Designing a minibinder against a fungal acyl carrier protein

The target is the acyl carrier protein of Serpula lacrymans var. lacrymans.

Target sequence: MFLRRLCNIANGTRRPSSVPHRLPHIRFSAAASLTRDNVQARVLNVVRGFEKVDSVKLSVDSSFAENLGLDSLDTVELVMAMEEEFAIEIPDAEADGIKTVQQAIEYIAKTPEAH

Starting binder sequence: QSISFAHALRLLRRLFRRFERLSPEGGILWFFDALILLAERFGRGNEELYREFQKAWERAERRLGKADPEDYARWKRAMQEFFRELIDFLERQQ

A model of the two together, with the target as the first chain:
């Protein structure tokens, strides 16, 4: 009864890769913190990095599964990509509740170690 | 698209952590779907990694043998060994 799909051939396409640079003006004595606009822009950029994601359909309101077509493995990879982008760890219980772009922004914006 | 050994290791560690929390009451079907997708991802992206996945999987199947399908504990141990073997391989590549 085992998974014969494991032997099937995948059709891959090359995906563009981009890494946002840190803001160059973090040099003032006042502590710089993440703005919601900064978090939003970076989250959207992370999501755009996924091959399945149609940029035209991508918005703050997008559901990863329902609107963007991300499967169960894609959502794990998405959480990992956000962890890398913001240098945080997202516990599995919290990650399970992140189903939309807006929810990701809200989680990261309230996370004190995010940067 | 290709997948590096470093990225595969991060992904497998996260999936293994989630696997460790599975219970007989739920999540098993989701987890098997994730494994199928993982194998497809490796097959598209890294031929050597895919071959190592297949080897580890075949060893896990042999350990299960003709085991009672209701023996969750035996199934879980076989899958734990599957993850450990593949993660150990990837750690040696670091």
């Amino acid at each position: 009864m085992f998974l014969r799909r494991l032997c099937n051939i995948a059709n891959g396409t090359r995906r563009p890769s981009s890494v946002p640079h840190r803001l160059p003006h973090i040099r003032f004595s006042a502590a710089a913190s993440l703005t919601r606009d900064n978090v939003q822009a970076r989250v959207l950029n992370v999501v755009r990095g996924f091959e399945k994601v149609d940029s035209v359909k991508l918005s703050v309101d997008s559901s990863f599964a329902e609107n963007l077509g991300l499967d169960s493995l894609d959502t794990v990879e998405l959480v990992m990509a956000m962890e890398e982008e913001f240098a945080i760890e997202i516990p599995d219980a919290e990650a399970d509740g992140i189903k939309t772009v807006q929810q990701a922004i809200e989680y990261i914006a309230k996370t004190p170690e995010a940067h | 698209q290709s997948i590096s050994f470093a990225h595969a290791l991060r992904l497998l560690r996260r999936l293994f952590r989630r696997f460790e929390r599975l219970s007989p009451e739920g999540g098993i079907l989701w987890f098997f779907d994730a494994l199928i997708l993982l194998a497809e991802r490796f097959g598209r992206g890294n031929e050597e990694l895919y071959r190592e996945f297949q080897k580890a999987w075949e060893r896990a199947e042999r350990r299960l043998g003709k085991a009672d399908p209701e023996d969750y504990a035996r199934w879980k141990r076989a899958m734990q060994e599957f993850f450990r073997e593949l993660i150990d391989f990837l750690e040696r590549q670091q």

All structures and outcomes described here are computed rather than measured, and real binding may differ.

What is the effect of changing the binder's Arg10 to Lys, Leu37 to Asn, Leu38 to Gln and Arg44 to Asp? Arg10, in helix 1, forms a salt bridge with target Glu84. In helix 2, both leucines touch target Leu73, Leu37 also meets target Asp71, and Arg44 has no steady partner.

The predicted effect is neutral, and the starting design stays. In a shifted pose, Lys10 reaches target Met80 and Glu83, Gln38 still touches Leu73, and Asn37 and Asp44 make no lasting contact. Gains may offset losses.

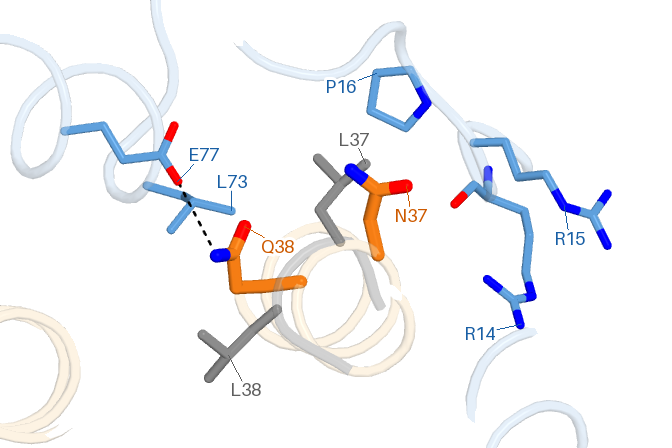
Leu37 to Asn and Leu38 to Gln, with old side chains gray, new ones orange and target residues, including Leu73 and Glu77, blue. Here and below, any dashes link polar atoms that lie close in one sampled model; the text follows the consensus of the predictions, so the two can differ.

Where does a variant with His7 to Tyr stand against the starting design? This helix 1 histidine hydrogen bonds to target Glu77.

It comes out ahead in predicted binding and becomes the best design so far. Tyr7 keeps the hydrogen bond and also rests against target Glu77 and Met80, so its larger ring probably buries more surface.

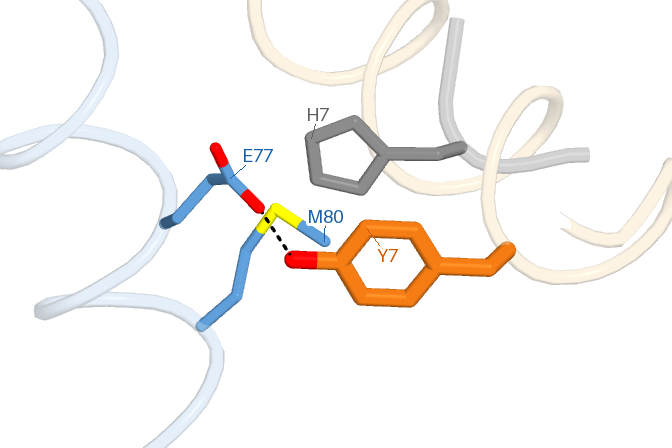
His7 to Tyr, with target Glu77 and Met80.

Is binding stronger or weaker with Asp33 to Glu? The aspartate, in helix 2, only grazes target Ser72.

Neither: predicted binding is about equal, and the edit is dropped. The longer Glu33 hydrogen bonds to Ser72, but this may do little more than replace a bond to water.

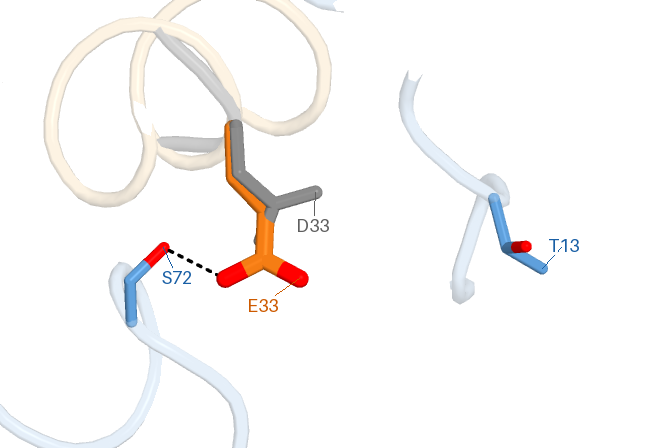
Asp33 to Glu, with target Thr13 and Ser72.

Does binding survive Phe32 to Arg intact? In the best design so far, this helix 2 residue has no steady target contact.

No, it is predicted to weaken, so Phe32 stays. Arg32 finds no partner either, but the pose moves. Binder Trp30 gains a hydrogen bond to target Ser72, while binder Tyr7 and Leu11 lose some packing, which suggests an indirect cost.

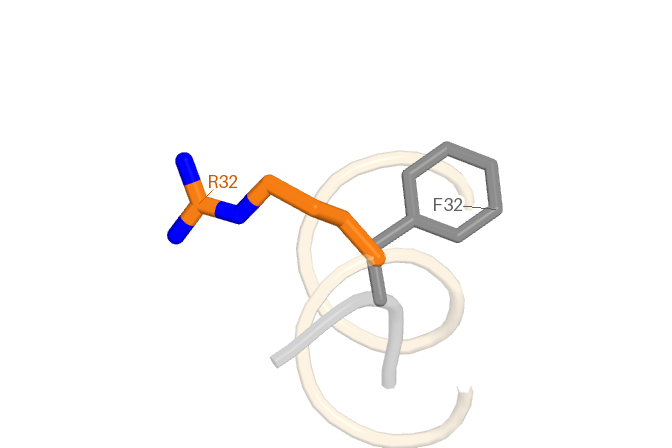
Phe32 to Arg, with no target residue near enough to show.

After Arg14 to Ala, how well does the binder bind? From helix 1, Arg14 lies against target Val76, forms salt bridges with Glu83 and Asp92, and hydrogen bonds to the backbone of Ile90.

Less well, the prediction suggests, and Arg14 is kept. Ala14 touches only target Met80, and the binder shifts. A new salt bridge from binder Arg18 to Asp92 apparently cannot replace the lost network.

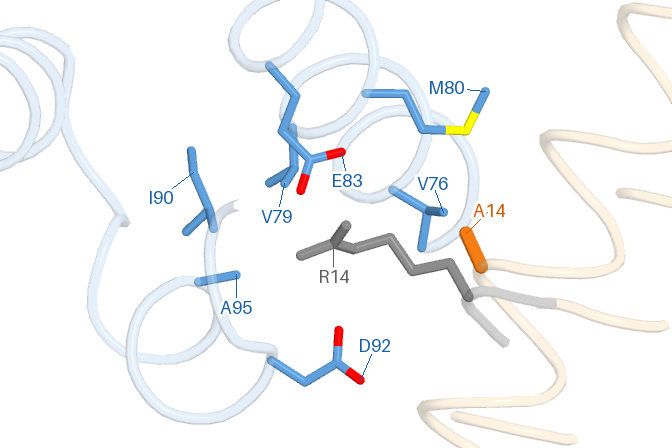
Arg14 to Ala, with target residues including Val76, Met80, Glu83, Ile90 and Asp92.

If Arg14 to Gln were the only edit, would binding remain the same? This is the same arginine that links target Val76, Glu83, Ile90 and Asp92.

No, it is predicted to fall sharply, and Arg14 again stays. The pose shifts, and Gln14 also touches only target Met80. Both replacements lack arginine's charge and reach, the likely cost, though the contacts do not explain why glutamine fares worse.

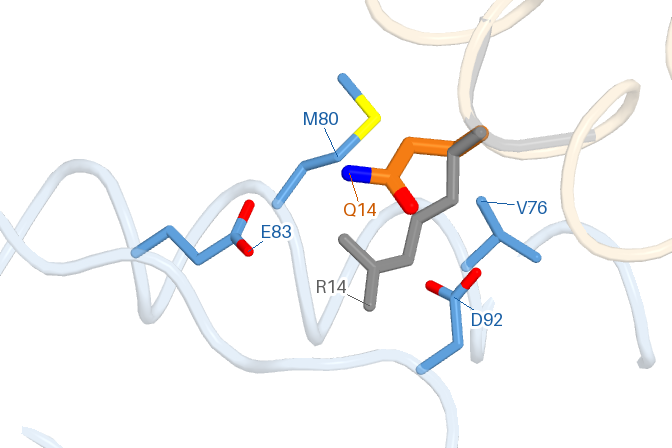
Arg14 to Gln, with target Val76, Met80, Glu83 and Asp92.

What effect does Arg17 to Val have? This helix 1 arginine leans on target Asp92 and forms a salt bridge with it.

An unfavourable one: predicted binding suffers, and the edit is dropped. Val17 still touches Asp92 but cannot pair with its charge, which probably matters. The pose also moves, bringing binder Arg18 to target Thr75 and Val76 while loosening packing elsewhere.

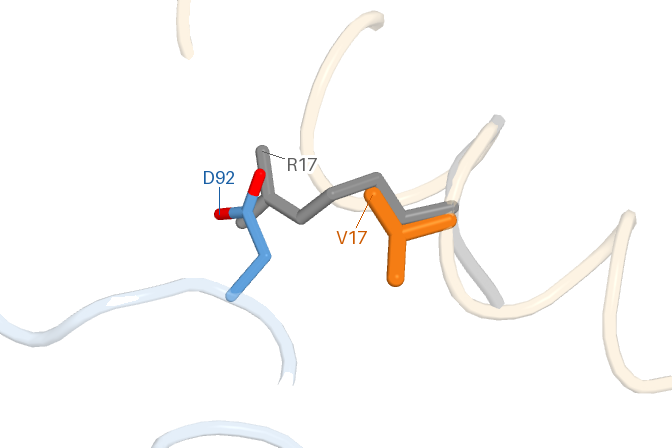
Arg17 to Val, with target Asp92.

Where does Tyr7 to Asn stand against the best design so far? The tyrosine hydrogen bonds to target Glu77 and covers both it and Met80.

Far behind in predicted binding, so Tyr7 remains. The variant cannot be placed reliably on the target. Since histidine and tyrosine both support a complex, asparagine may be too short or offer too little surface.

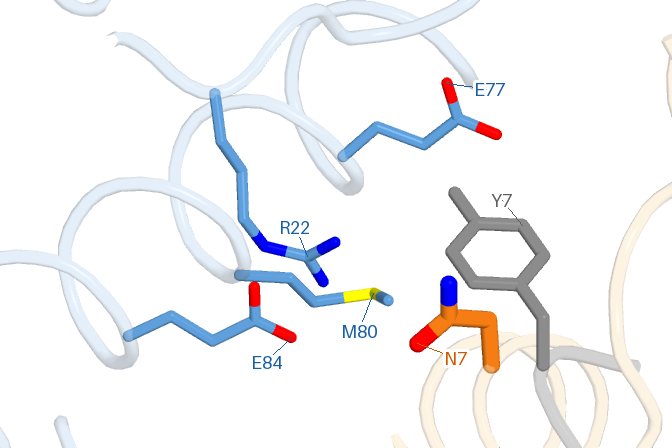
Tyr7 to Asn, with target Arg22, Glu77, Met80 and Glu84.

Does Arg41 to Val make binding stronger or weaker? At this stage the helix 2 arginine only brushes target Leu73 and Glu77.

Neither, by the prediction, and Arg41 stays. Val41 has no steady contact. In the shifted pose, binder Tyr7 trades target Glu77 for Glu84 and binder Arg10 pairs with target Glu89, perhaps balancing the losses.

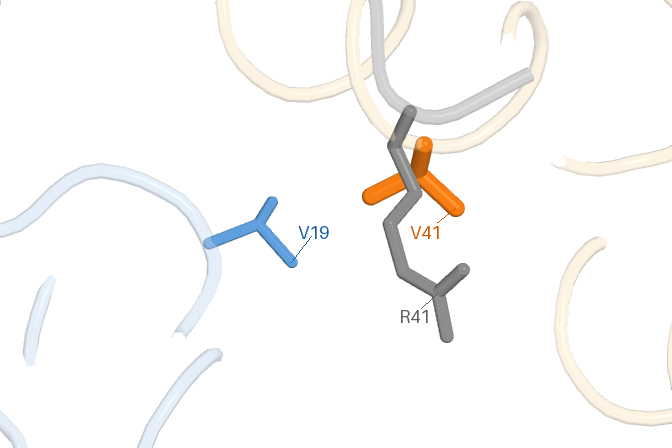
Arg41 to Val, with target Val19.

Does binding survive Ala34 to Thr intact? The backbone of this helix 2 alanine hydrogen bonds to target Ser72.

Yes, and it is predicted to improve greatly, making this the best design so far. Thr34 itself has no steady target contact. The binder resettles, bringing its Leu15 and Arg41 against target Leu73 while its Trp30 and Leu11 give up some packing. Better enclosure of Leu73 may help, but the contacts do not fully explain so large a gain.

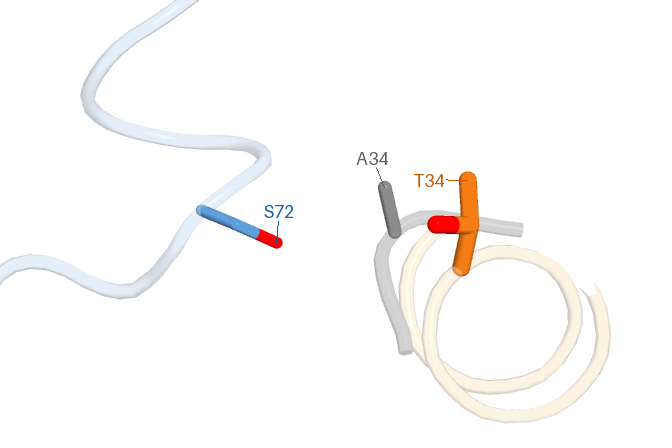
Ala34 to Thr, with target Ser72.

How well does the binder bind after Tyr7 to Leu, Leu11 to Val, Arg21 to Ala and Arg41 to Ile? In helix 1, Tyr7 meets target Glu77 and Met80, Leu11 sits on target Leu73, Val76 and Met80, and Arg21 pairs with target Asp92 and Asp96. Arg41 touches Leu73 and pairs with Glu77.

Much less well, according to the prediction, and the variant is discarded. No dependable complex emerges. Losing hydrophobic bulk and salt bridges together is a plausible cause, but no single edit can be blamed.

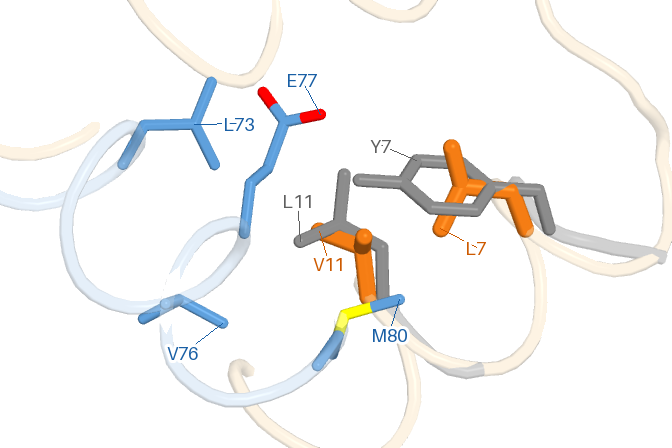
Leu11 to Val and Tyr7 to Leu, overlaid on the earlier pose with target Leu73, Val76, Glu77 and Met80.

With Thr34 in place, would binding remain the same if Asp33 to Glu were the only edit? Binder Asp33 now has no steady target contact.

Yes, it is expected to remain about the same, and Asp33 stays. Glu33 finds no partner either, and a swap that preserves charge presumably changes little.

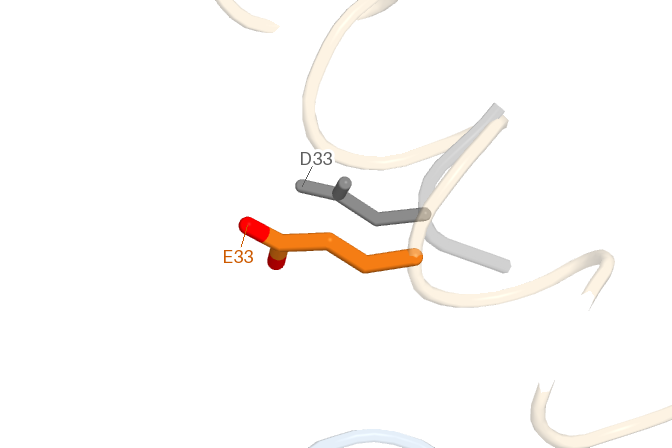
Asp33 to Glu, with no target residue close enough to draw.

What is the effect of Gln1 to Ser, Arg18 to Leu, Leu37 to Ser and Met79 to Ala? Arg18, in helix 1, pairs with target Asp96, and Leu37 touches target Asp71 and Leu73. Gln1, in a loop, and Met79, in helix 4, have no steady target contacts.

Favourable: predicted binding improves, and all four edits are carried forward. Ser37 hydrogen bonds to Asp71 while still touching Leu73, Leu18 only grazes target Val76, and Ser1 and Ala79 stay out of contact. Binder Trp30 also hydrogen bonds to target Ser72. A small hydroxyl may suit the acidic Asp71 better than leucine does, although no variant isolates that edit.

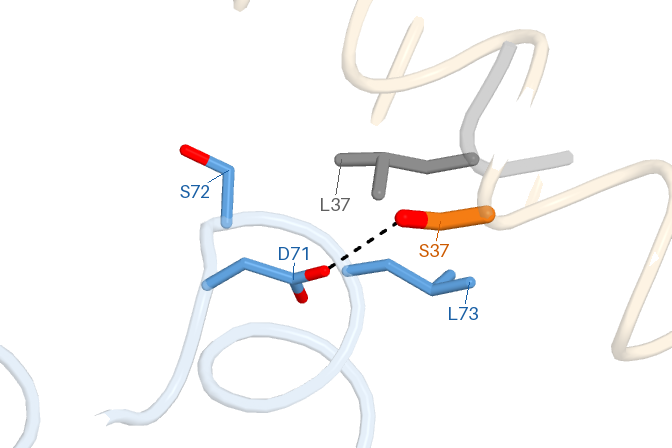
Leu37 to Ser, with target Asp71, Ser72 and Leu73.

Where does a variant with Tyr7 to Leu, Arg14 to Glu, Arg17 to Lys and Arg21 to Met stand? Tyr7 contacts target Glu77 and Met80. All three arginines pair with target Asp92, with Arg14 also reaching target Glu83 and Arg21 target Asp96.

Far behind the best design so far in predicted binding, so it is set aside. Its position on the target is uncertain. The edits strip positive charge from a helix facing acids, and Glu14 probably adds repulsion, though their effects cannot be separated.

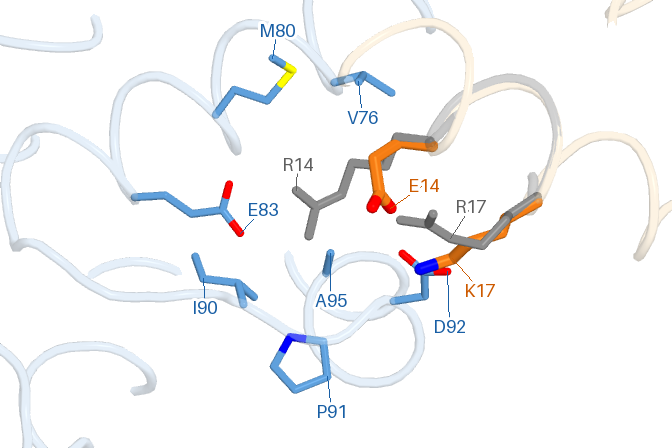
Arg14 to Glu and Arg17 to Lys, overlaid on the earlier pose with target residues including Glu83, Ile90 and Asp92.

Is binding stronger or weaker with Leu15 to Ala? This helix 1 leucine nestles against target Leu73 and Val76.

Weaker, by the prediction, so Leu15 stays. Ala15 hardly reaches either residue. Binder Asp33 and Thr34 gain hydrogen bonds to target Ser72 as binder Trp30 loses its own, but these apparently cannot make up for the missing hydrophobic contact.

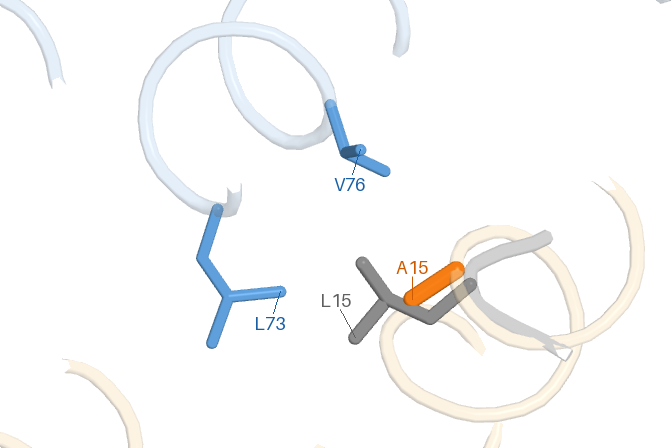
Leu15 to Ala, with target Leu73 and Val76.

Does binding survive Arg10 to Ile, Leu15 to Lys, Arg17 to Glu and Leu38 to Asn intact? Arg10 touches target Met80 and pairs with Glu83 and Glu84, while Arg17 pairs with target Asp92. Both leucines meet target Leu73, and Leu15 also meets target Val76.

No, it is predicted to weaken greatly, and none of the edits is kept. No trustworthy arrangement is found. A charge on the hydrophobic patch, an acid beside Asp92 and lost salt bridges could all contribute.

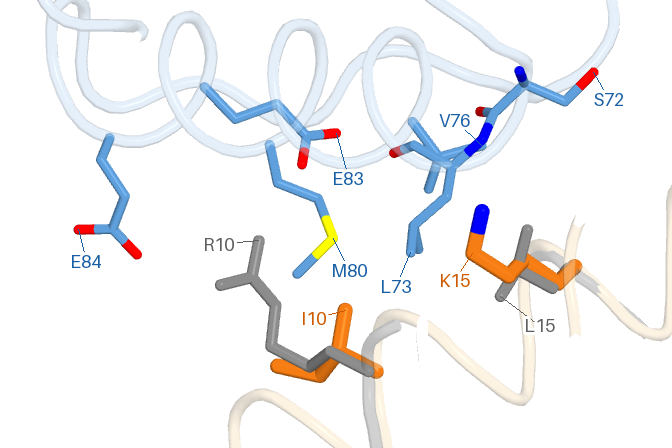
Arg10 to Ile and Leu15 to Lys, overlaid on the earlier pose with target residues including Leu73, Val76, Glu83 and Glu84.

After Ala6 to Ser, Ala8 to Leu, Trp30 to Phe and Phe83 to Leu, how well does the binder bind? Trp30, in helix 2, touches and hydrogen bonds to target Ser72. The helix 1 alanines and binder Phe83, in helix 4, have no steady target contacts.

It is expected to bind much less well, and the variant is dropped. Phe30 touches Ser72 without the hydrogen bond, and the other new residues make no lasting contact. The pose shifts, adding some contacts but parting binder Arg10 from target Glu83. The lost bonds or altered packing inside the binder may be responsible.

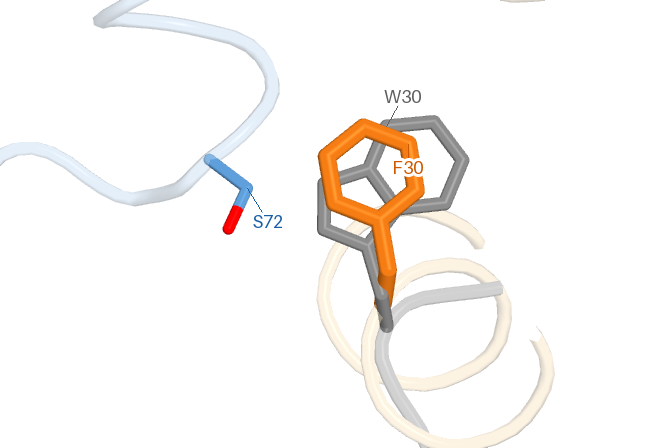
Trp30 to Phe, with target Ser72.

The best design overall carries Gln1 to Ser, His7 to Tyr, Arg18 to Leu, Ala34 to Thr, Leu37 to Ser and Met79 to Ala. It is predicted to bind far better than the start, with a confidently modelled interface.

Final sequence: SSISFAYALRLLRRLFRLFERLSPEGGILWFFDTLISLAERFGRGNEELYREFQKAWERAERRLGKADPEDYARWKRAAQEFFRELIDFLERQQ

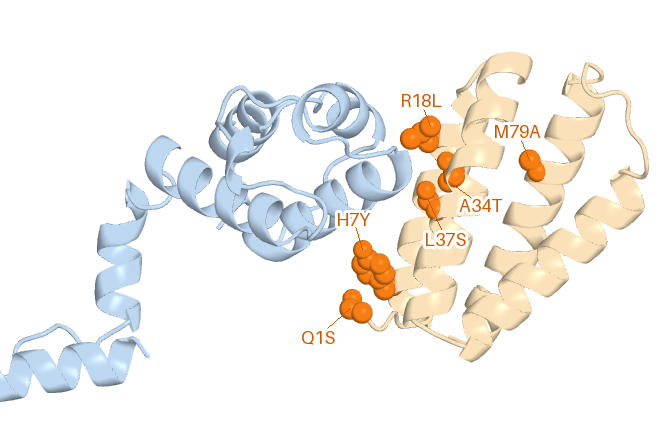
The final complex, with the target pale blue, the binder pale orange and side chains that differ from the start as orange spheres.

The predictions favor a binder that covers the target's hydrophobic Leu73, Val76 and Met80 and meets the neighbouring acids with positive charge. Binder helix 1 does most of this, with leucines at 11 and 15, a tyrosine at 7 that both packs and hydrogen bonds, and arginines at 10, 14, 17 and 21 facing target Glu83, Glu84, Asp92 and Asp96. Single edits give the clearest support for Tyr7, Arg14, Leu15 and Arg17.

On binder helix 2, they favor threonine at 34, apparently for its effect on the pose. Trp30 and Ser37 offer hydrogen bonds to target Ser72 and Asp71, while Leu38 and Arg41 meet target Leu73 and Glu77 but seem more replaceable. The predictions argue against neutral or acidic replacements for binder Arg14 and Arg17, small side chains at 7 and 15, and arginine at 32. An extra hydrogen bond to target Ser72 is not, by itself, enough to improve predicted binding.